Design review of a nanobody against the response regulatory domain of Candida albicans histidine protein kinase 1

The target is the response regulatory domain of histidine protein kinase 1 from Candida albicans. Its binding site combines helix surfaces with short strands and the loops that join them. The binder is a nanobody of 113 residues. All structures and outcomes described here are computed, and none has been measured in an experiment.

Target sequence: RILLAEDNLLNYKVCLKHLDKLGYKADHAKDGVVVLDKCKELLEKDEKYDVILMDIQMPRKDGITATRDLKTLFHTQKKESWLPVIVALTANVAGDDKKRCLEEGMFDFITKPILPDELRRILTKVG

Starting nanobody sequence: DVQLQASGGGSVQAGGSLRLSCVASQNISSFYALGWYRQVPGSQRERVALIYNGRIVYAGSVEGRFTISRDNAKNSIYLQMNNLKPEDSAVYYCRADLLPAYWGQGTQVTVSS

Structure prediction before any mutation:
Amino acid sequence: RILLAEDNLLNYKVCLKHLDKLGYKADHAKDGVVVLDKCKELLEKDEKYDVILMDIQMPRKDGITATRDLKTLFHTQKKESWLPVIVALTANVAGDDKKRCLEEGMFDFITKPILPDELRRILTKVG
Amino acid sequence: DVQLQASGGGSVQAGGSLRLSCVASQNISSFYALGWYRQVPGSQRERVALIYNGRIVYAGSVEGRFTISRDNAKNSIYLQMNNLKPEDSAVYYCRADLLPAYWGQGTQVTVSS
Repeated sequence: RILLAEDNLLNYKVCLKHLDKLGYKADHAKDGVVVLDKCKELLEKDEKYDVILMDIQMPRKDGITATRDLKTLFHTQKKESWLPVIVALTANVAGDDKKRCLEEGMFDFITKPILPDELRRILTKVG
Repeated sequence: DVQLQASGGGSVQAGGSLRLSCVASQNISSFYALGWYRQVPGSQRERVALIYNGRIVYAGSVEGRFTISRDNAKNSIYLQMNNLKPEDSAVYYCRADLLPAYWGQGTQVTVSS
């Protein structure tokens, strides 16, 4: 079960199309607040996302802050092993975003524009 | 408060092997991420290996040569480093993430040609 956190509708639709060609479905979150809301909804049903593709640059709550809040959520619920695999979506190949994502403990990152081969590579690592 | 103590660094010739150990002061079974990072003076710290809820990921530069593992009974994380290269010389830090993230003090690895 995949959650795609992307505030740009065009980027969302392109990524969703790539996922569909790879045989995956994804829910949508337009910002970091919706990411938390959807994770809470599944936890109430004893369910979880396996993977979150998390855009770093989002309104209301950015991807770094959302990641921290998710860690808090799952820790408070004593379900740390249920924390989804968080893969950052970043526009910045050479810059701070890569370092920040890895120091925040995200599993990996994908540089925008999101290419099908990179999605395949990451999803293969997740298993 | 979690304390991490890293050890096992040292000097070796290129092609050699070292095994780093990191002992946590408490049970590590609930930590969702455990990893090894390295830093050369004047450079940014880089991630070498990660265990993330049972999934393992390596930096491309060490894949096939380094192996991360854990022993929950000993509250320990290991990095087996084989076929070492001079470029692997750095201070190596272990990291354990359970809000907040905790870092070891580092252990020096020096690889001579």

Numbering runs sequentially along each chain and follows no antibody scheme. On the target, one side of the site is formed by the helical residues K71, T72, H75, E80 and S81. The middle holds L83, P84, V85 and the stretch from L102 to D108, with K125 and V126 beside it near the chain's end.

In the starting model, the nanobody's CDR1 residue Y32 and CDR3 residues D97, L98 and L99 face the helical side, where D97 forms a salt bridge with target K71. CDR2 covers the surface around target V85 and F107, while framework residues Y37 and R47 hydrogen bond to the target backbone. Each mutant carries a single change to the nanobody and is compared with the incumbent, the best design up to that point.

Changing Y to W at position 52, in CDR2, lowers predicted affinity. The tyrosine hydrogen bonds to the backbone of target P84 and lies against P84, V85 and F107. Tryptophan keeps all of this and also reaches L83, I86, G105 and M106, so the contacts alone do not explain the loss. The larger ring may fit awkwardly despite touching more of the target.

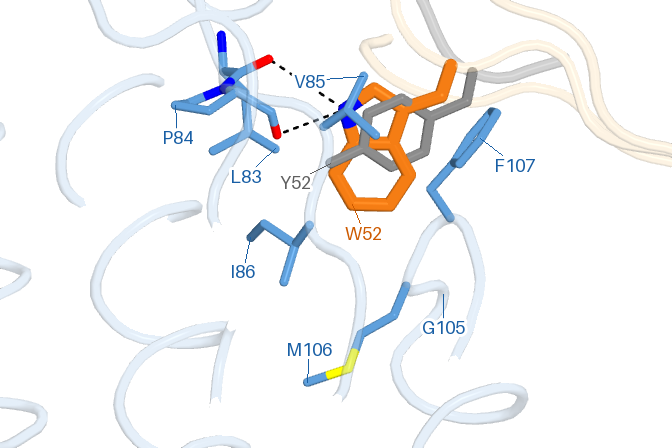
Y to W at position 52 near target P84, V85 and F107, with the old side chain gray, the new one orange and target residues blue. These views use one predicted model apiece and draw its polar contacts as dashes; some don't hold up in repeat predictions, and the text doesn't count them.

The change of N to Y at position 53, also in CDR2, is strongly disfavored by the calculation. Asparagine hydrogen bonds to the backbones of target E80 and L83 and rests against S81. The mutant cannot be placed reliably on the target, so it offers no contacts to compare. A large ring plausibly has trouble fitting so close to the target's main chain.

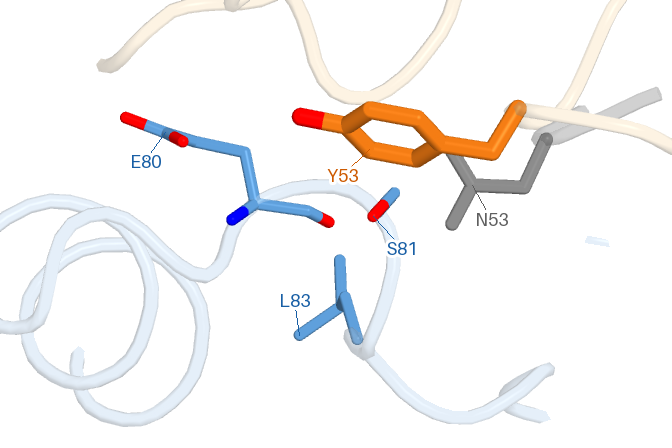
N to Y at position 53, with target E80, S81 and L83.

With Y to F at position 32, in CDR1, computed binding goes up. Tyrosine touches target K71 and L83, and phenylalanine adds F74, H75 and E80. Removing the hydroxyl probably lets the ring settle among the nonpolar parts of these side chains without burying a polar group. Nanobody N53 gives up its hydrogen bond to the E80 backbone and now bonds to the backbones of S81 and L83. This mutant becomes the incumbent, and F32 is carried forward.

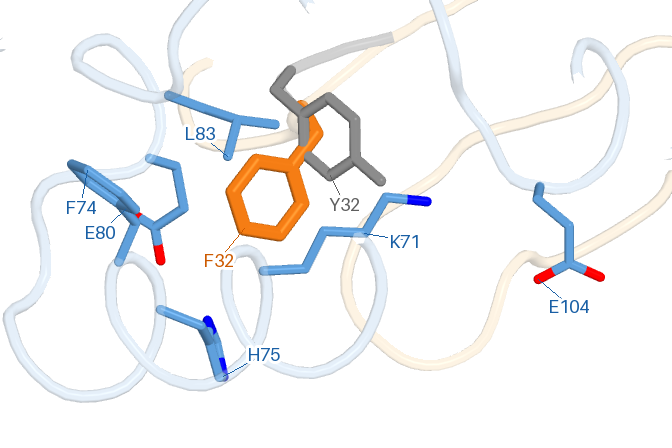
Y to F at position 32, with target K71, F74, H75, E80 and L83.

Changing L to P at position 99, in CDR3, leaves predicted affinity about the same. Leucine lies against target K71, T72 and H75, and proline keeps K71 and H75. Nanobody N53 also loses its hydrogen bond to the S81 backbone. Neither that bond nor the T72 contact appears essential, but with no gain the incumbent keeps its leucine.

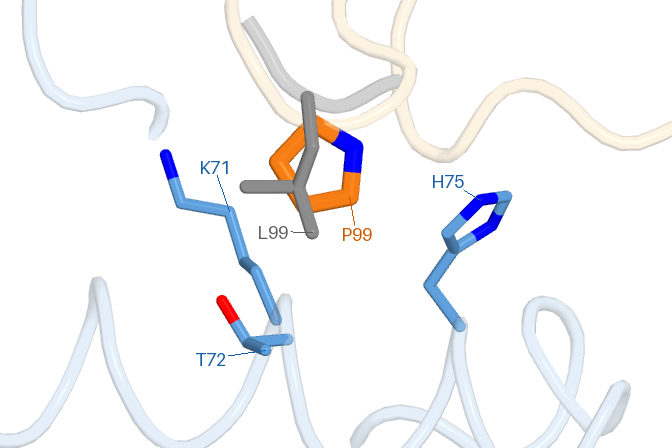
L to P at position 99, with target K71, T72 and H75.

The mutant with Y to F at position 52 is disfavored by the calculation. Phenylalanine touches target L83, P84 and V85 but loses both the hydrogen bond to the P84 backbone and the contact with F107. Nanobody L50 makes closer contact with F107, without making up the difference. Removing a hydroxyl helps at position 32, but here the group seems to have a job. Since tryptophan keeps the hydrogen bond and still falls short, ring shape probably matters too.

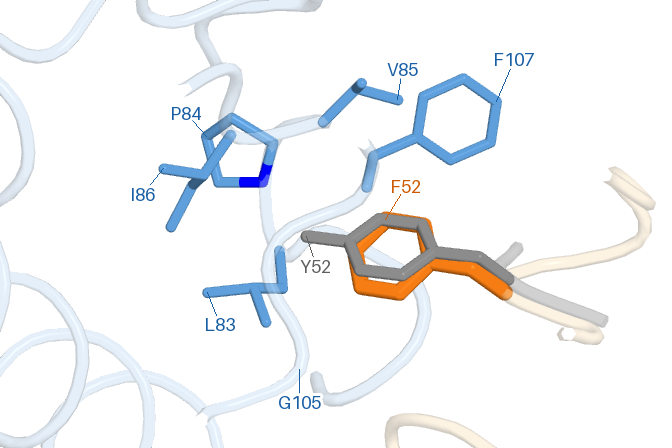
Y to F at position 52, with target L83, P84, V85 and F107.

For R to Q at position 55, in CDR2, computed binding goes down. Arginine lies along target V85, F107 and V126 and hydrogen bonds to the V126 backbone. Glutamine keeps the bond but loses the packing, and nanobody N53 loses its bond to S81. This suggests that arginine's long side chain serves as a cover for a hydrophobic patch, which the shorter amide cannot supply.

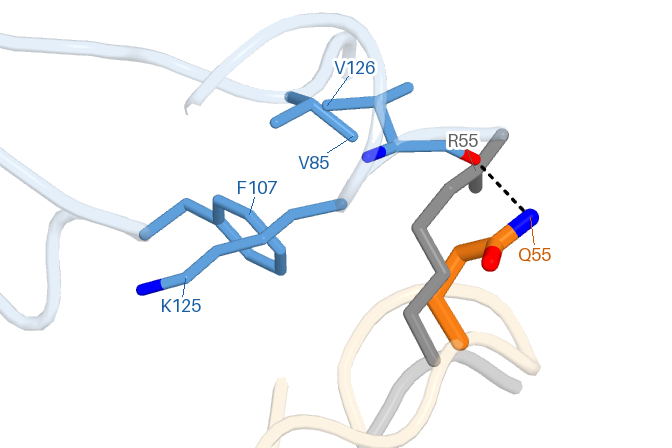
R to Q at position 55, with target V85, F107, K125 and V126.

The change of L to Y at position 50, in CDR2, is neither favored nor disfavored by the calculation. Leucine only grazes target F107. Tyrosine gains a hydrogen bond to the backbone of G105, while nanobody R47 loses its contact with target L102. The gain and loss may offset each other, and L50 stays.

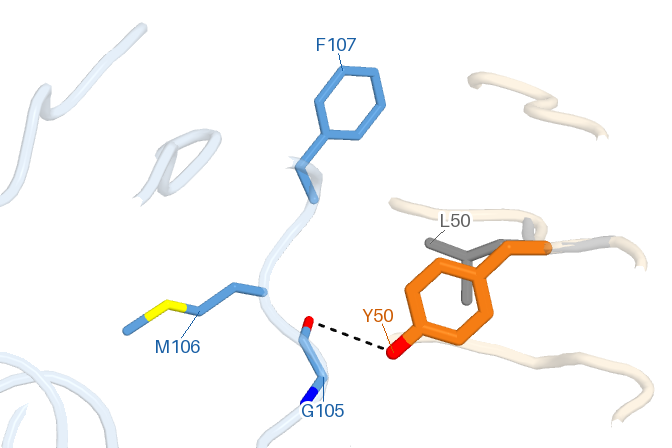
L to Y at position 50, with target G105, M106 and F107.

With N to H at position 53, predicted affinity is essentially unchanged. Histidine still rests against target S81 but makes neither of asparagine's hydrogen bonds to the S81 and L83 backbones. Those bonds are therefore probably not the main requirement here, and a compact polar ring is an acceptable substitute. The incumbent retains N53.

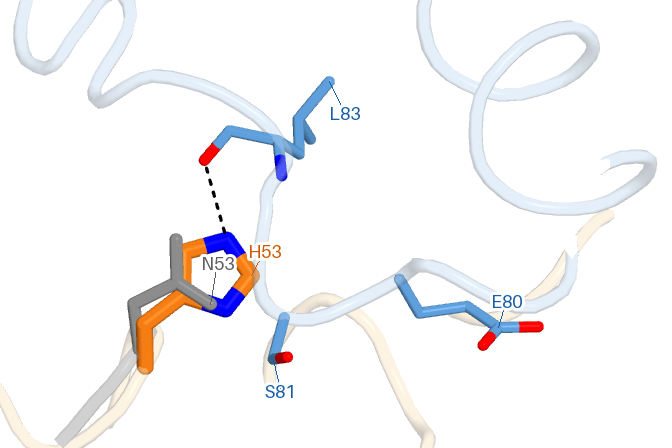
N to H at position 53, with target E80, S81 and L83.

Changing R to Y at position 55 holds computed binding roughly level. Tyrosine reproduces the packing on target V85, F107 and V126 and the hydrogen bond to the V126 backbone, so a positive charge seems unnecessary. Nanobody N53 loses its bond to S81, just as it does with glutamine, which points to the lost packing as the likelier cause of glutamine's decline. R55 remains in place.

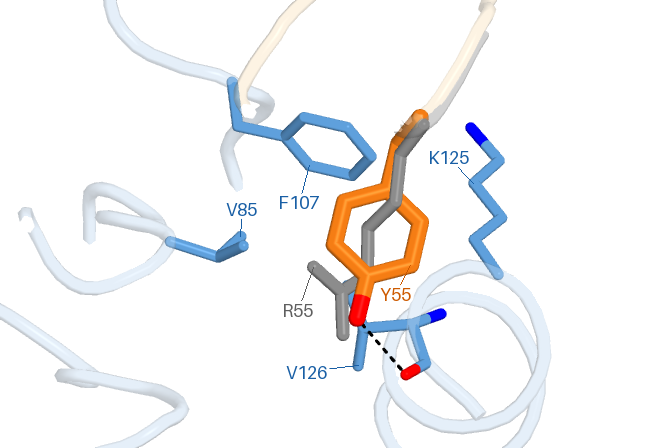
R to Y at position 55, with target V85, F107, K125 and V126.

With R to W at position 55, predicted affinity decreases. Tryptophan keeps target V85, V126 and the backbone hydrogen bond but misses F107, and nanobody R47 loses contact with target L102. Glutamine and tryptophan both lose F107, whereas arginine and tyrosine both reach it. Covering the whole patch appears to count for more than bulk or hydrophobicity alone.

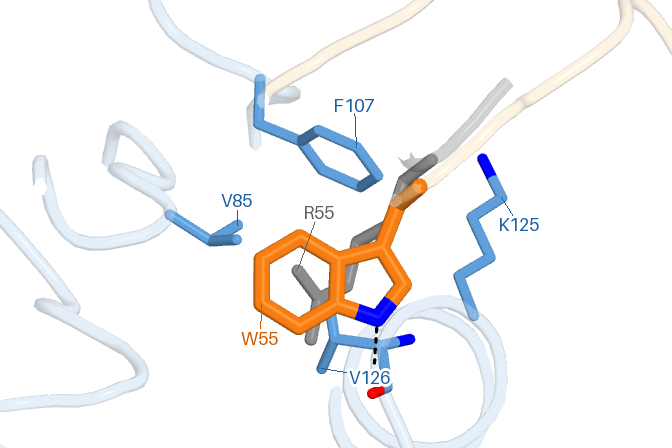
R to W at position 55, with target V85, F107, K125 and V126.

The change of R to E at position 55 sends computed binding sharply down. No dependable bound arrangement emerges to compare with arginine's hold on target V85, F107 and V126. Glutamate is about as short as glutamine and would also bring a negative charge toward a nonpolar patch and backbone carbonyls, which may explain why it fares worse still.

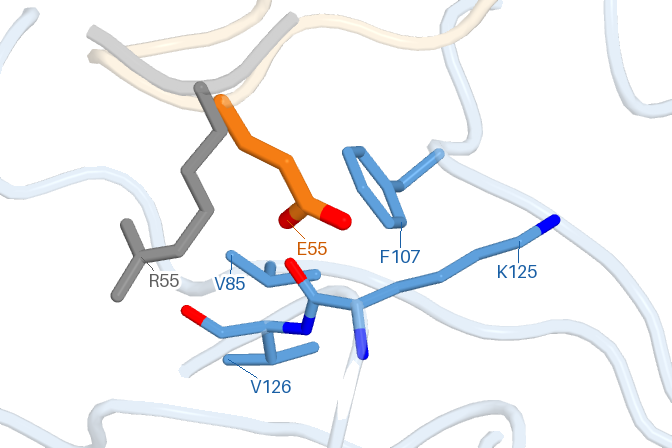
R to E at position 55, laid onto the earlier design's pose, with target V85, F107, K125 and V126.

The change of N to Y at position 53, now made with F32 present, is disfavored by the calculation. This time the mutant can be placed, with tyrosine against target E80 and S81 and the backbone hydrogen bonds gone. Histidine loses those bonds at no evident cost, so tyrosine's greater size is the more likely problem. The penalty is milder than on the starting design, showing that the same change can weigh differently in a different background.

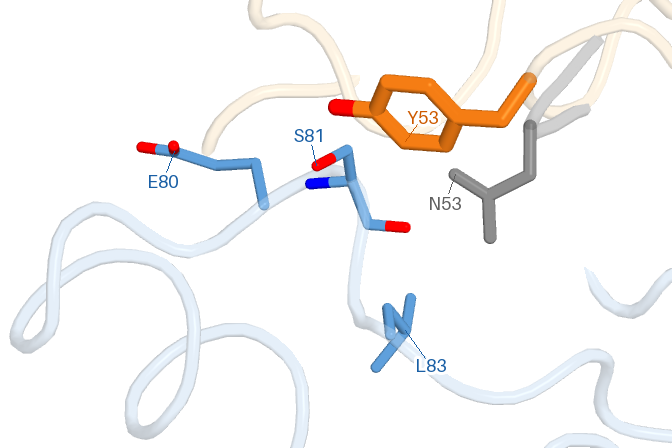
N to Y at position 53 in the F32 design, with target E80, S81 and L83.

For F to L at position 32, predicted affinity decreases steeply. Phenylalanine spans target K71, F74, H75, E80 and L83, while leucine touches only L83. Hydrophobicity alone is apparently insufficient. Taken with the tyrosine result, this suggests that the pocket suits the reach and flat face of an aromatic ring, preferably one without a polar tip.

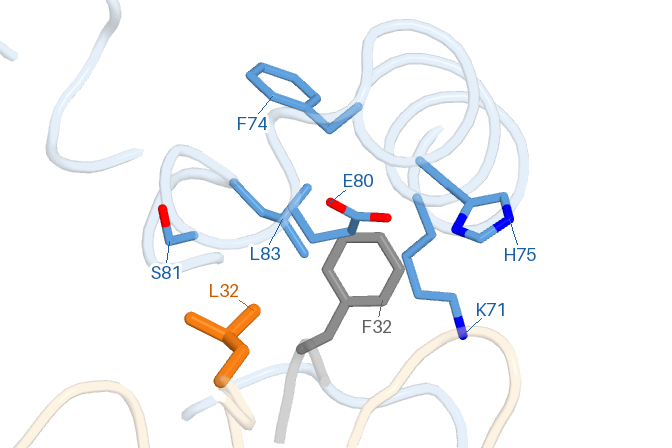
F to L at position 32, with target K71, F74, H75, E80 and L83.

Changing N to E at position 53 is heavily disfavored by the calculation. Asparagine's bonds to the target S81 and L83 backbones have no counterpart to inspect, because the mutant's placement is too uncertain. A carboxylate cannot donate hydrogen bonds to backbone carbonyls, and it may be repelled by the target's acidic E80 and D50. Given that histidine is tolerated, the charge is the more plausible cause.

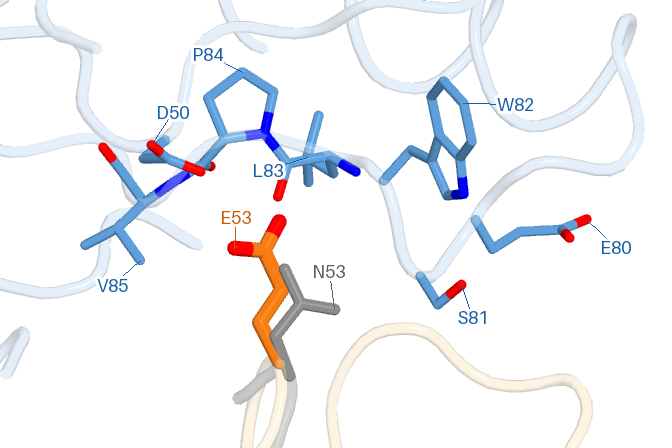
N to E at position 53, laid onto the earlier design's pose, with target D50, E80, S81 and L83.

With S to K at position 30, in CDR1, computed binding stays about where it is. Serine makes only glancing contact with target E80, and the same is true of lysine. No salt bridge forms despite the opposite charges, probably because the position lies at the solvent-exposed rim. S30 is kept.

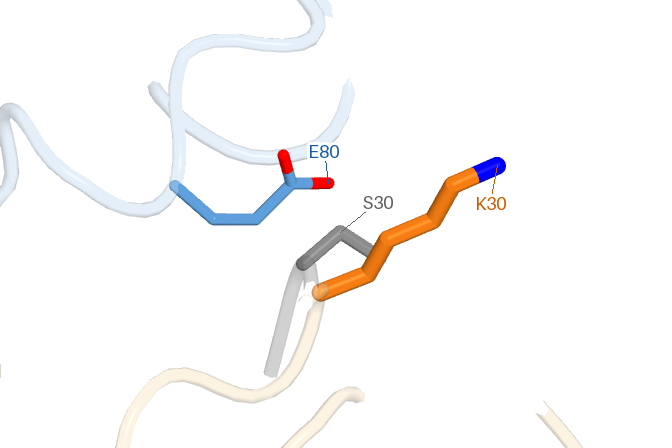
S to K at position 30, with target E80.

The change of Y to D at position 52 brings a large decrease in predicted affinity. The calculation finds no trustworthy way to seat this mutant on the target. Aspartate would remove the ring that lies on P84, V85 and F107, along with the hydrogen bond donor, and leave a charge facing a largely nonpolar surface. Any of these could contribute.

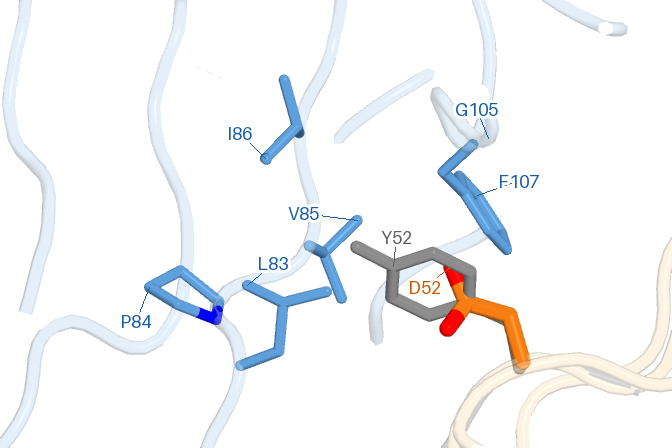
Y to D at position 52, laid onto the earlier design's pose, with target P84, V85 and F107.

Changing L to Q at position 50 makes no appreciable difference to computed binding. Glutamine, like leucine, just brushes target F107. Nanobody R47 loses its packing on target L102, and Y52 its packing on P84, without a clear penalty. With leucine, tyrosine and glutamine all comparable, this position seems permissive, and the incumbent stands.

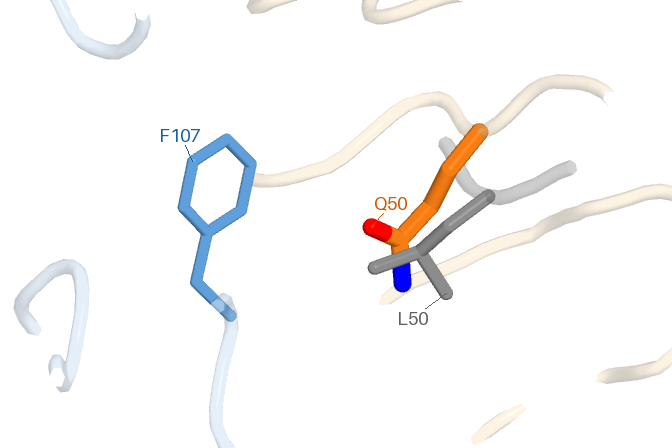
L to Q at position 50, with target F107.

With V to N at position 57, in CDR2, predicted affinity increases. In the incumbent, valine only rests against target F107. Asparagine preserves that contact, adds packing on K125, and hydrogen bonds to the F107 backbone and to D108 and K125. Nanobody L50 also closes in on F107. An amide can both donate and accept hydrogen bonds, which likely suits this polar border of the hydrophobic patch. The mutant becomes the incumbent.

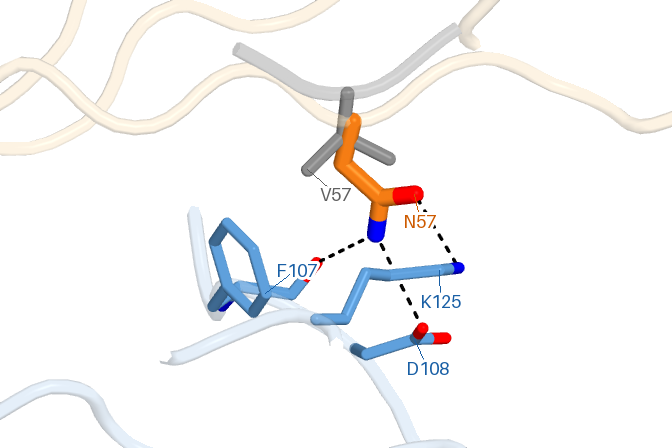
V to N at position 57, with target F107, D108 and K125.

The best design overall combines Y to F at position 32 with V to N at position 57. It is strongly favored over the start by the calculation, although the modelled interface is only moderately certain.

Final nanobody sequence: DVQLQASGGGSVQAGGSLRLSCVASQNISSFFALGWYRQVPGSQRERVALIYNGRINYAGSVEGRFTISRDNAKNSIYLQMNNLKPEDSAVYYCRADLLPAYWGQGTQVTVSS

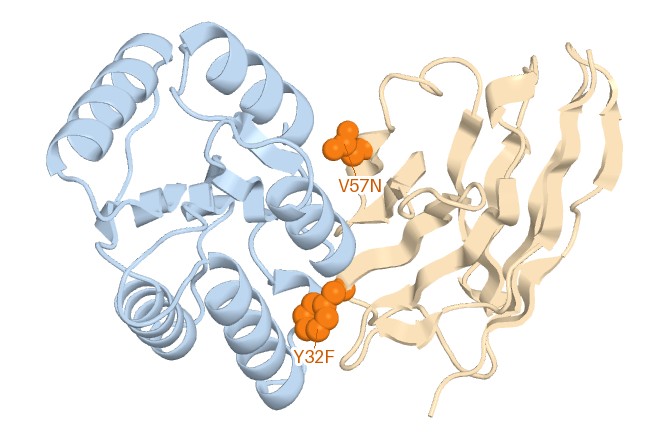
The whole final complex, with the target pale blue, the nanobody pale orange and the side chains that differ from the start as orange spheres.

For this target, the predictions favor an interface carried by nanobody positions 32, 52, 55 and 57. Position 32 does best with phenylalanine among target K71, H75, E80 and L83. Position 52 prefers tyrosine, lying on P84, V85 and F107 while bonding to the backbone. Position 55 calls for a side chain that covers V85, F107 and V126 together, as arginine and tyrosine do, and position 57 benefits from an amide that reaches D108 and K125. Position 53 suits a compact polar residue, asparagine or histidine.

Nanobody positions 30, 50 and 99 tolerate the changes tried without a predicted gain. The final model also has hydrogen bonds from nanobody Y37, R47 and R95 to the target backbone, and salt bridges from nanobody R45 and D97 to target E103 and K71 respectively, but their importance is untested. The predictions argue most strongly against acidic residues at 52, 53 and 55 and against leucine at 32. They also disfavor tyrosine at 53, phenylalanine at 52, glutamine at 55, and tryptophan at either 52 or 55.